# Tuning a minibinder against a bacterial DUF1508 protein

The target is a bacterial DUF1508 domain-containing protein, and the sequence used here may be just one domain of it.

Target sequence: MSWSYKIKSGTFWISPQSNGRYLLSINNQALGSYHSPQSAADDVYQCATGYDAWDNKGSCLEPTDLSEWNTHAR

The site is a stretch of strands and adjoining loops, which an 89-residue minibinder meets with its first and third helices.

Starting binder: MTEEEKNEKMSDMMLDLHDKMFNFVDKIKAAGADKEQAKEYVEKFEPAVLRTIESYGFAFTEEEKKNAFDFMVMMSKDLIKVDLGIDLN

This is the structural model for those sequences.
């Protein structure tokens, strides 16, 4: 299962990796590897992604958690 | 093109590429493919990724297109291992 969340400057993706972790990316730029998709979503909410355009925008009011993301089931 | 228009095109391209990847992995699963067959499927997927990226090619540099290609191939092999247990690396 993968998740996406569209923002003004691109689309965040949370994607399963072959090592059992989850990759957070913005478009095709890898940002971090996480033990769970919820942990990646938490970093987006906390403006702690390493993507400065998002992290410096002044407030991180949404998405609050993974439930606000679009899901891509398999 | 404006920066906003370029960002929208990148988002559109990445959504299109992910959708193709999901459909591609579904085909491998439906075929009951073994490792050698899955490898052949990935070889067919790569030209499809390239064609999709080139359809957006006016918006992006050659480096951006290469990064998107490499990223999607890596993602596809990861998804095949996660969903099907087949390691193509």
């Amino acid at each position: 299962m993968s998740w996406s969340y569209k923002i003004k400057s691109g689309t965040f993706w949370i994607s399963p990796q072959s090592n059992g972790r989850y990759l957070l990316s913005i478009n095709n730029q890898a940002l971090g590897s996480y033990h769970s998709p919820q942990s990646a979503a938490d970093d987006v909410y906390q403006c702690a992604t390493g993507y400065d355009a998002w992290d410096n925008k002044g407030s991180c009011l949404e998405p609050t958690d993974l439930s606000e993301w679009n899901t891509h089931a398999r | 093109m404006t920066e906003e228009e370029k960002n929208e095109k990148m988002s559109d391209m990445m959504l299109d590429l992910h959708d193709k990847m999901f459909n591609f992995v579904d085909k491998i699963k439906a075929a009951g493919a073994d490792k050698e067959q899955a490898k052949e499927y990935v070889e067919k997927f790569e030209p499809a990724v390239l064609r999709t990226i080139e359809s957006y090619g006016f918006a992006f540099t050659e480096e951006e297109k290469k990064n998107a290609f490499d990223f999607m191939v890596m993602m596809s092999k990861d998804l095949i291992k996660v969903d099907l247990g087949i390691d193509l690396n």

The binder's helix 1 runs from the target's K6 and S9, past T11, N27 and W13, to H72 and R74. Helix 3 lies against the target's S15 to S18, L23, S25 and N28. Every structure and outcome here is computed, and none is measured. Each round mutates the best design so far and is compared with it.

## Round 1: E4Q

Introduced into this binder, E4Q has essentially no effect on predicted binding. The binder's E4, early in helix 1, only grazes the target's K8. Glutamine sits closer against that lysine and hydrogen bonds to its backbone, but gives up the negative charge. The new bond brings no evident benefit, and the starting design stays.

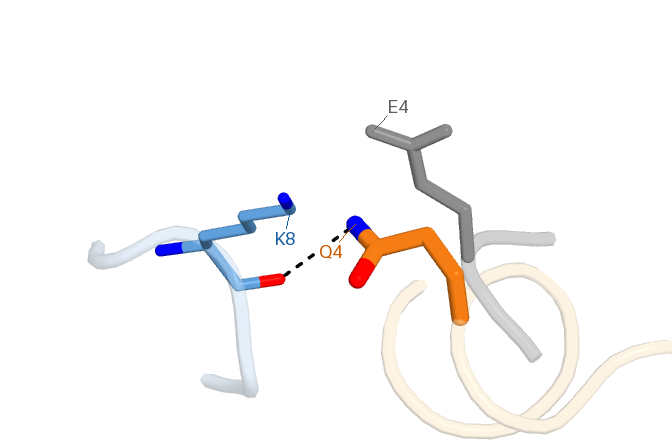
E4Q beside the target's K8, with the old side chain in gray, the new one in orange and target residues in blue. In every panel, a dashed line is a polar contact in that particular model; the text counts only contacts that most of the models share.

## Round 2: S11K

The prediction for S11K is a loss of binding. The binder's S11, on helix 1, hydrogen bonds to both the backbone and side chain of the target's T11. Lysine reaches instead to the target's G10 and the backbone of I7. The binder's L15 shifts from W13 to the target's K6 and T11, and its V25 finds R74, while its N7 loses S9 and its E8 loses a salt bridge to K6. The long side chain seems to unseat the helix, so we keep serine.

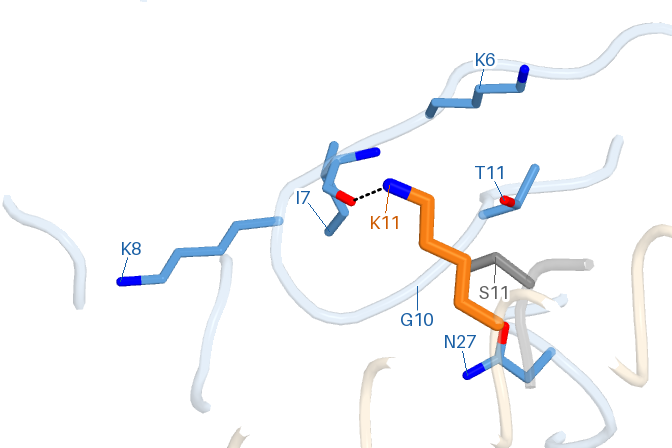
S11K with the target's K6, I7, K8, G10, T11 and N27.

## Round 3: E4L

Predicted binding after E4L is about unchanged. Leucine, like the original glutamate, makes only glancing contact with the target's K8. With charged, polar and hydrophobic residues all faring alike, this position looks peripheral, and E4 stays.

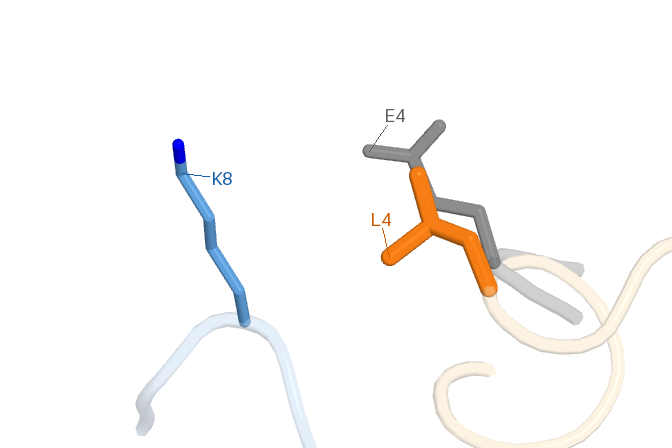
E4L next to the target's K8.

## Round 4: S11F

With S11F engineered in, the target is expected to find the binder a much looser partner. The model no longer settles on a reliable complex, so there are no new contacts to read. Phenylalanine cannot replace serine's hydrogen bonds to the target's T11, and its ring probably needs more room than there is against this strand. We drop it.

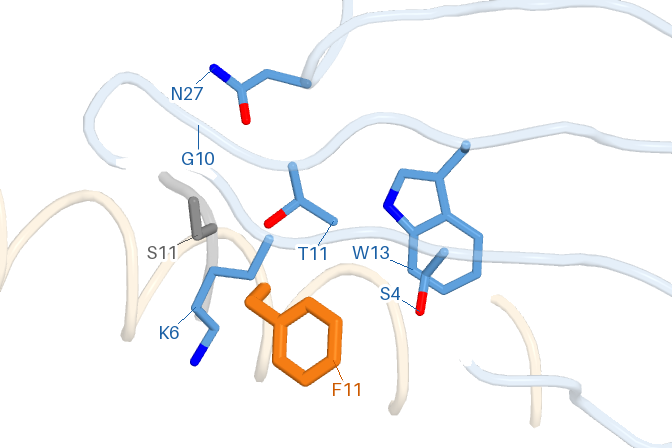
S11F among the target's S4, K6, G10, T11, W13 and N27.

## Round 5: L15F/F22Y/N23P

Together, L15F/F22Y/N23P impair predicted binding. All lie in helix 1. The binder's F15 keeps leucine's contact with the target's W13 and spreads to S4, T11 and H72. Its Y22 hydrogen bonds to the target's S2 and stays against R74, but loses H72. Its P23 gives up a faint contact with R74, which now forms a salt bridge with the binder's D83. Proline may disturb the helix enough to outweigh these additions, though no single mutation can be blamed. None is kept.

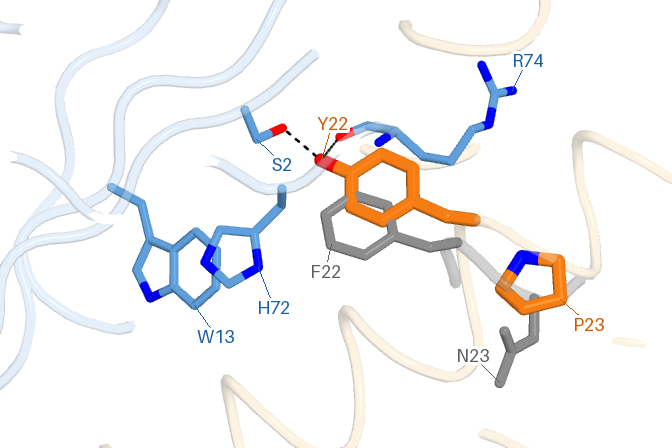
F22Y and N23P with the target's S2, W13, H72 and R74.

## Round 6: S11A/M74L/V82T

The computed verdict on S11A/M74L/V82T is a large loss, and the binder cannot be placed with confidence. Alanine removes the hydroxyl that bonds to the target's T11. On helix 3, leucine replaces a methionine that skims the target's L23, and threonine puts a polar group where valine meets the target's P16. Losing serine fits the other results at binder position 11, but the helix 3 changes may contribute. The starting design stands.

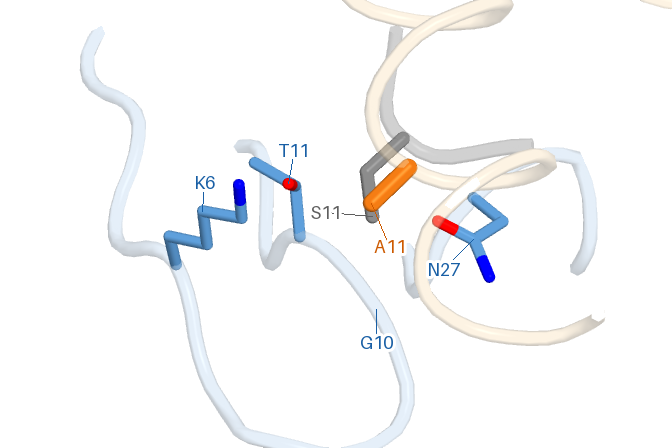
S11A with the target's K6, G10, T11 and N27.

## Round 7: D26Y

Modelled binding after D26Y is sharply reduced. The binder's D26, late in helix 1, rests against the target's R74, whereas the tyrosine variant yields no trustworthy arrangement. A small acid is a natural neighbor for arginine, and a bulky neutral ring may not fit, but that modest starting contact hardly explains so large an effect. Aspartate stays.

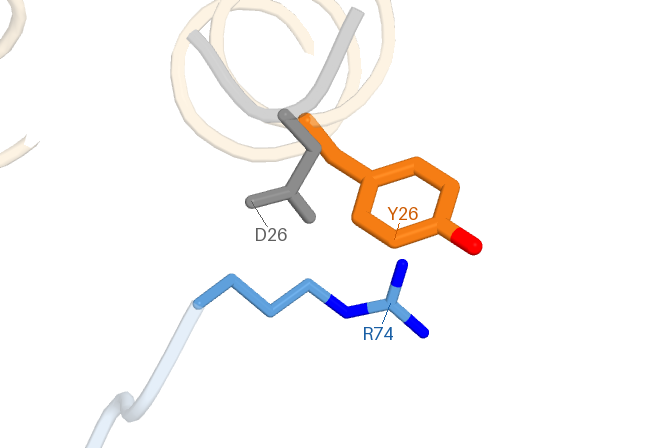
D26Y near the target's R74.

## Round 8: F71M

Given F71M, the binder is predicted to become a much tighter partner. Its F71, on helix 3, lies against the target's L23, S25 and N28. Methionine leaves L23, keeps the others and extends to the target's Q29 and A30. Elsewhere, the binder's M10 reaches N28, its E64 makes a backbone hydrogen bond to N28, and its D78 bonds to the backbone of S18, although its M75 eases off S15.

A flexible chain probably follows this largely polar surface better than a rigid ring, letting both helices settle around the target's N28. This becomes the best design so far.

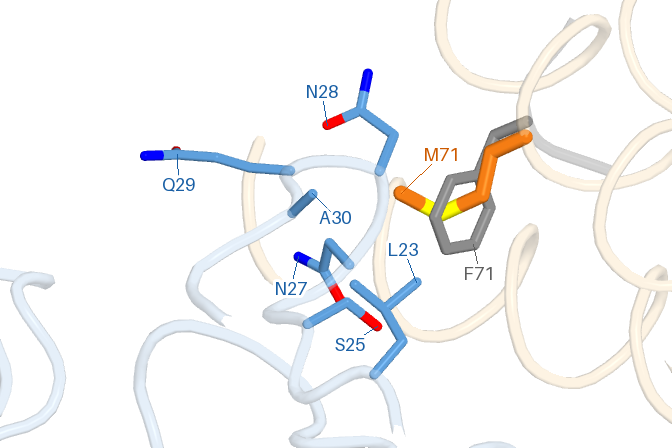
F71M with the target's L23, S25, N27, N28, Q29 and A30.

## Round 9: N67R/M75L/D83E

Added to this design, N67R/M75L/D83E improve predicted binding. Each firms up a marginal contact from helix 3. The binder's R67 lies against the target's N28, its L75 restores contact with S15, and its E83 reaches R74, where aspartate only brushed R74 and M1. The binder's D78 loses its bond to the S18 backbone. Longer side chains at 67 and 83 plausibly close small gaps, but the credit belongs to the set. All are carried forward with M71 as the best design so far.

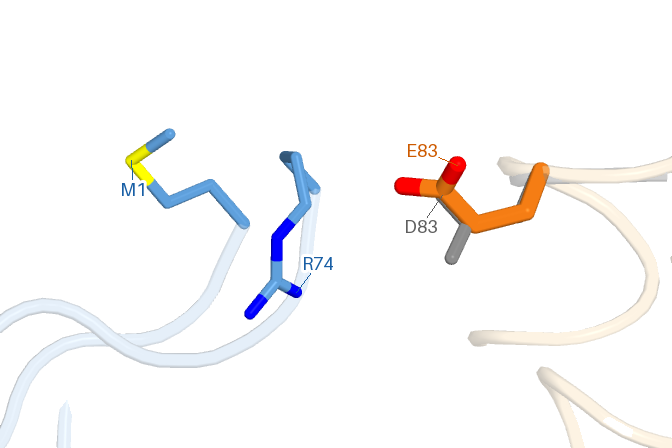
D83E with the target's M1 and R74.

## Round 10: K44A/E64D/A68S

The prediction for K44A/E64D/A68S is no real change. Binder position 44, on helix 2, has no consistent target contact as either residue. On helix 3, D64 keeps glutamate's backbone hydrogen bond to the target's N28, and S68 turns a light touch on N28 into a hydrogen bond. That bond brings no net advantage here, and the set is left behind.

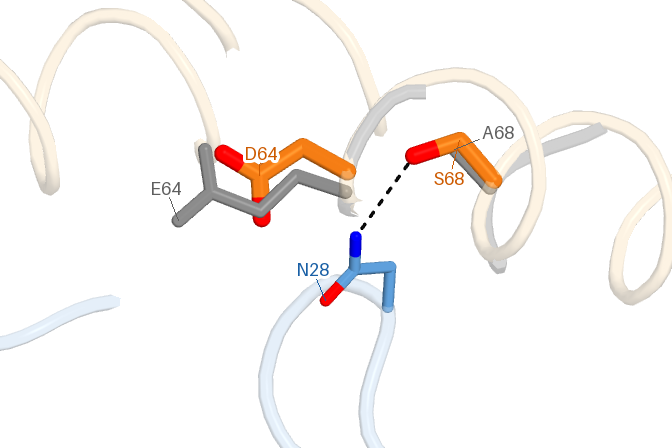
E64D and A68S around the target's N28.

## Round 11: L15M

Predicted binding after L15M is reduced. Both side chains lie against the target's W13, and the binder's D26 even regains contact with R74, so the contacts do not explain the loss. Branched leucine may simply fit the indole more snugly, with less flexibility to surrender. Leucine stays.

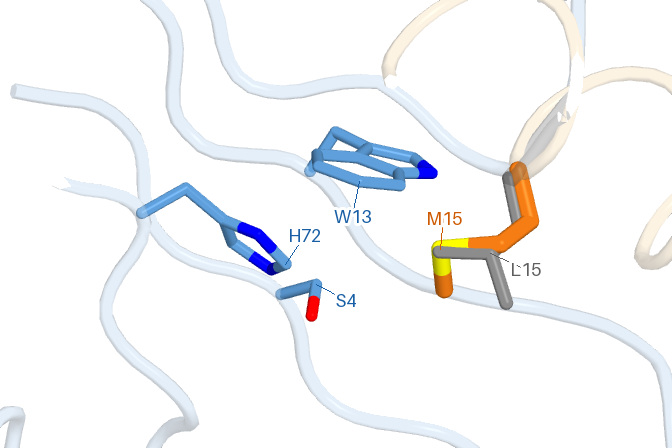
L15M with the target's S4, W13 and H72.

## Round 12: K81V

If K81V is built in, the target should find the binder an essentially unchanged partner, according to the model. Lysine and valine, late in helix 3, both rest against the target's S18. That loop contact apparently needs neither length nor positive charge. With nothing gained, K81 remains.

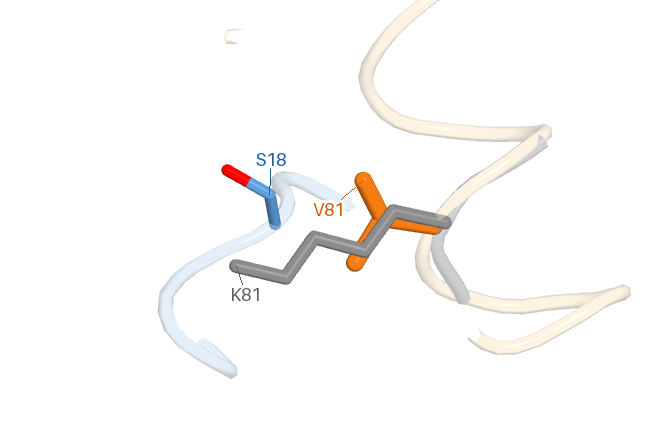
K81V beside the target's S18.

## Round 13: E64F

Introducing E64F weakens predicted binding. Phenylalanine keeps the backbone hydrogen bond to the target's N28 and adds its ring against that residue, but the binder's M10 loses N28. Since aspartate was tolerated in round 10, the trouble may be bulk or loss of the acid beside this polar loop. We keep E64.

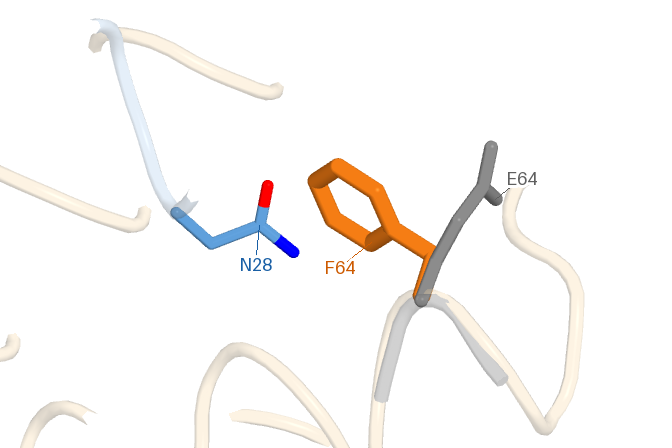
E64F against the target's N28.

## Round 14: E8Q/F22Y/L79E

For E8Q/F22Y/L79E, the computed result is a large loss. The binder's Q8 reduces the salt bridge with the target's K6 to a hydrogen bond. Its Y22 bonds to S2 but gives up the contacts F22 now makes with the target's W13 and H72. On helix 3, its E79 puts a charge at the fringe of the target's P16 and M1, where leucine skimmed P16. The binder's D78 recovers its bond to the S18 backbone, to no avail. Any of the mutations could be responsible, and none is kept.

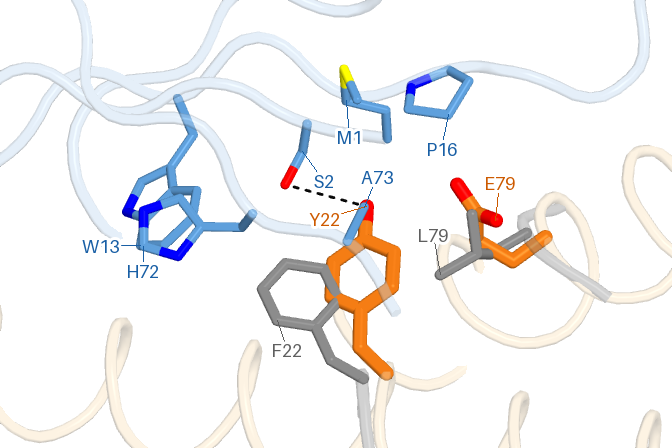
F22Y and L79E with the target's M1, S2, W13, P16, H72 and A73.

## Round 15: H18M/E64R/L75I

Modelled binding after H18M/E64R/L75I is greatly reduced. The binder's M18 still meets the target's W13, but without histidine's ring. Its R64 reverses a charge while keeping the backbone bond to N28, and its I75 draws back from the target's S15. The salt bridge from binder E8 to target K6 also disappears, although E8 is untouched, suggesting a shift along helix 1. The causes cannot be separated, and we discard the set.

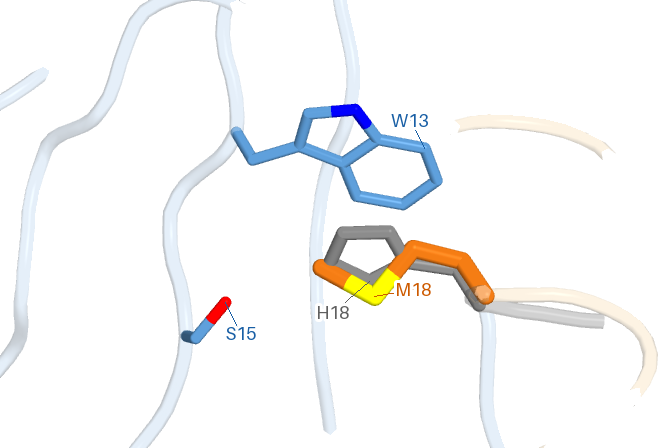
H18M with the target's W13 and S15.

## Round 16: N7P/M14H/E64A

With N7P/M14H/E64A, the binder is expected to be a far looser partner, and no dependable complex emerges. Proline removes the binder's N7, which by now hydrogen bonds to the backbone of the target's S9, and it may kink helix 1. Histidine replaces a pliable methionine lying against the target's N27 and N28, while alanine strips the acid from binder position 64. Each is a plausible liability, and none goes forward.

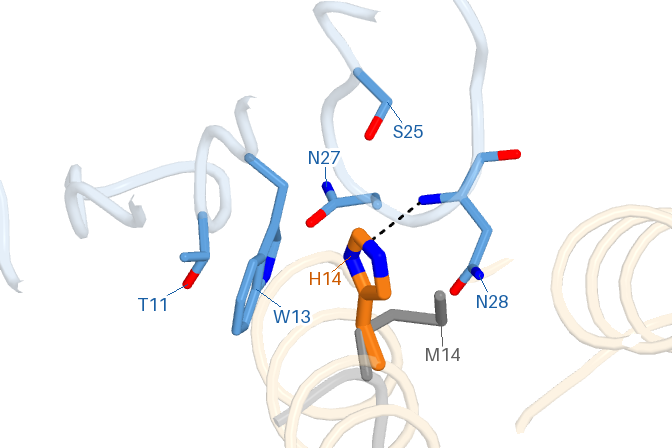
M14H among the target's T11, W13, S25, N27 and N28.

## Round 17: E8D/M10G/L79G

In combination, E8D/M10G/L79G severely impair predicted binding. The binder's shorter D8 keeps its charge but no longer forms the salt bridge with the target's K6. Its G10 retains only a trace of methionine's contact with the target's N27 and N28, and its G79 loses a slight contact with P16. Glycines also tend to destabilize helices, so both lost contact and a floppier scaffold could contribute. The set is dropped.

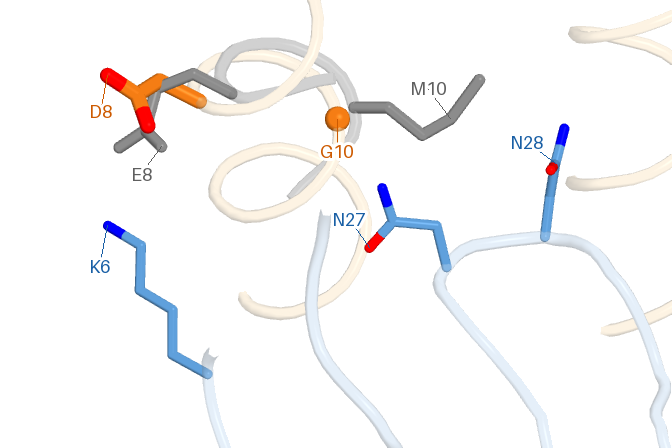
M10G and E8D with the target's K6, N27 and N28.

## Round 18: R67M

The prediction for R67M is a large loss. Methionine still lies against the target's N28, so the contacts alone do not account for it. Arginine's charge or polar tip probably matters, either beside the target's loop or within the binder. R67 stays, though this does not prove that it drove the gain in round 9.

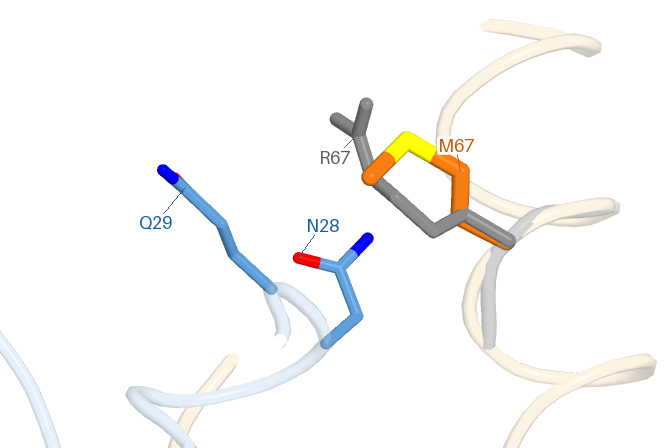
R67M with the target's N28 and Q29.

## Round 19: A68S

Predicted binding after A68S alone is about the same. As in round 10, the binder's serine hydrogen bonds to the target's N28, which alanine only grazes. The bond may merely replace one that the hydroxyl would make with water. Alanine stays.

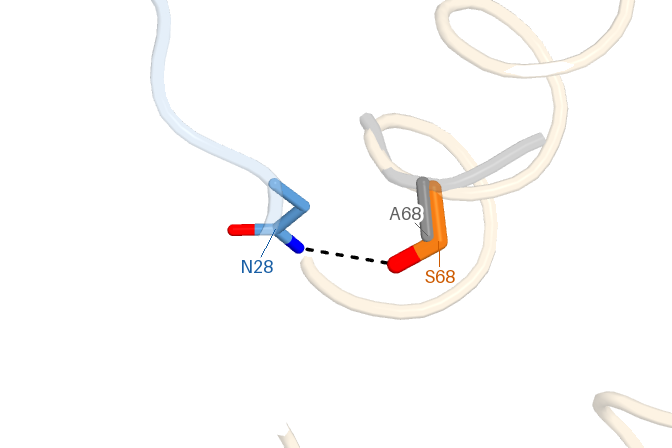
A68S beside the target's N28.

## What this target wants from a binder

The best design overall comes from round 9 and carries N67R/F71M/M75L/D83E, all on helix 3. Its modelled interface is confident, and its predicted binding is far better than at the start.

Final binder: MTEEEKNEKMSDMMLDLHDKMFNFVDKIKAAGADKEQAKEYVEKFEPAVLRTIESYGFAFTEEEKKRAFDMMVMLSKDLIKVELGIDLN

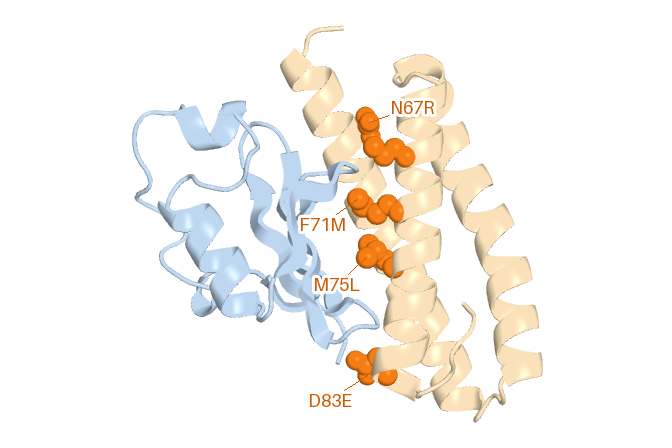
The final complex, with the target in pale blue, the binder in pale orange and side chains that differ from the start as orange spheres.

On helix 1, the predictions favor a small hydrogen-bonding serine at binder position 11, facing the target's T11, and leucine at 15 against W13. The binder's H18 and F22 also cover that tryptophan, its E8 pairs with the target's K6, its N7 bonds to S9, and its M10 and M14 lie over N27 and N28. These were changed only in combinations, so their individual importance is less certain.

On helix 3, the predictions favor flexible methionine at 71, across the target's S25 and N28 to A30, and arginine at 67 beside N28. An acid at binder position 64 looks preferable. The binder's L75 against S15 and E83 against R74 belong to the improved set, and its D78 holds the target's Q17 and S18. Binder positions 4, 68 and 81 tolerate the substitutions tried.

The predictions argue against bulk at binder position 11, aromatic rings at 26, 64 and 71, and methionine at 15 or 67. Proline and glycine within the contacting helices are also suspect. An added hydrogen bond is not enough by itself: what seems to count is a side chain that fits while leaving both helices seated.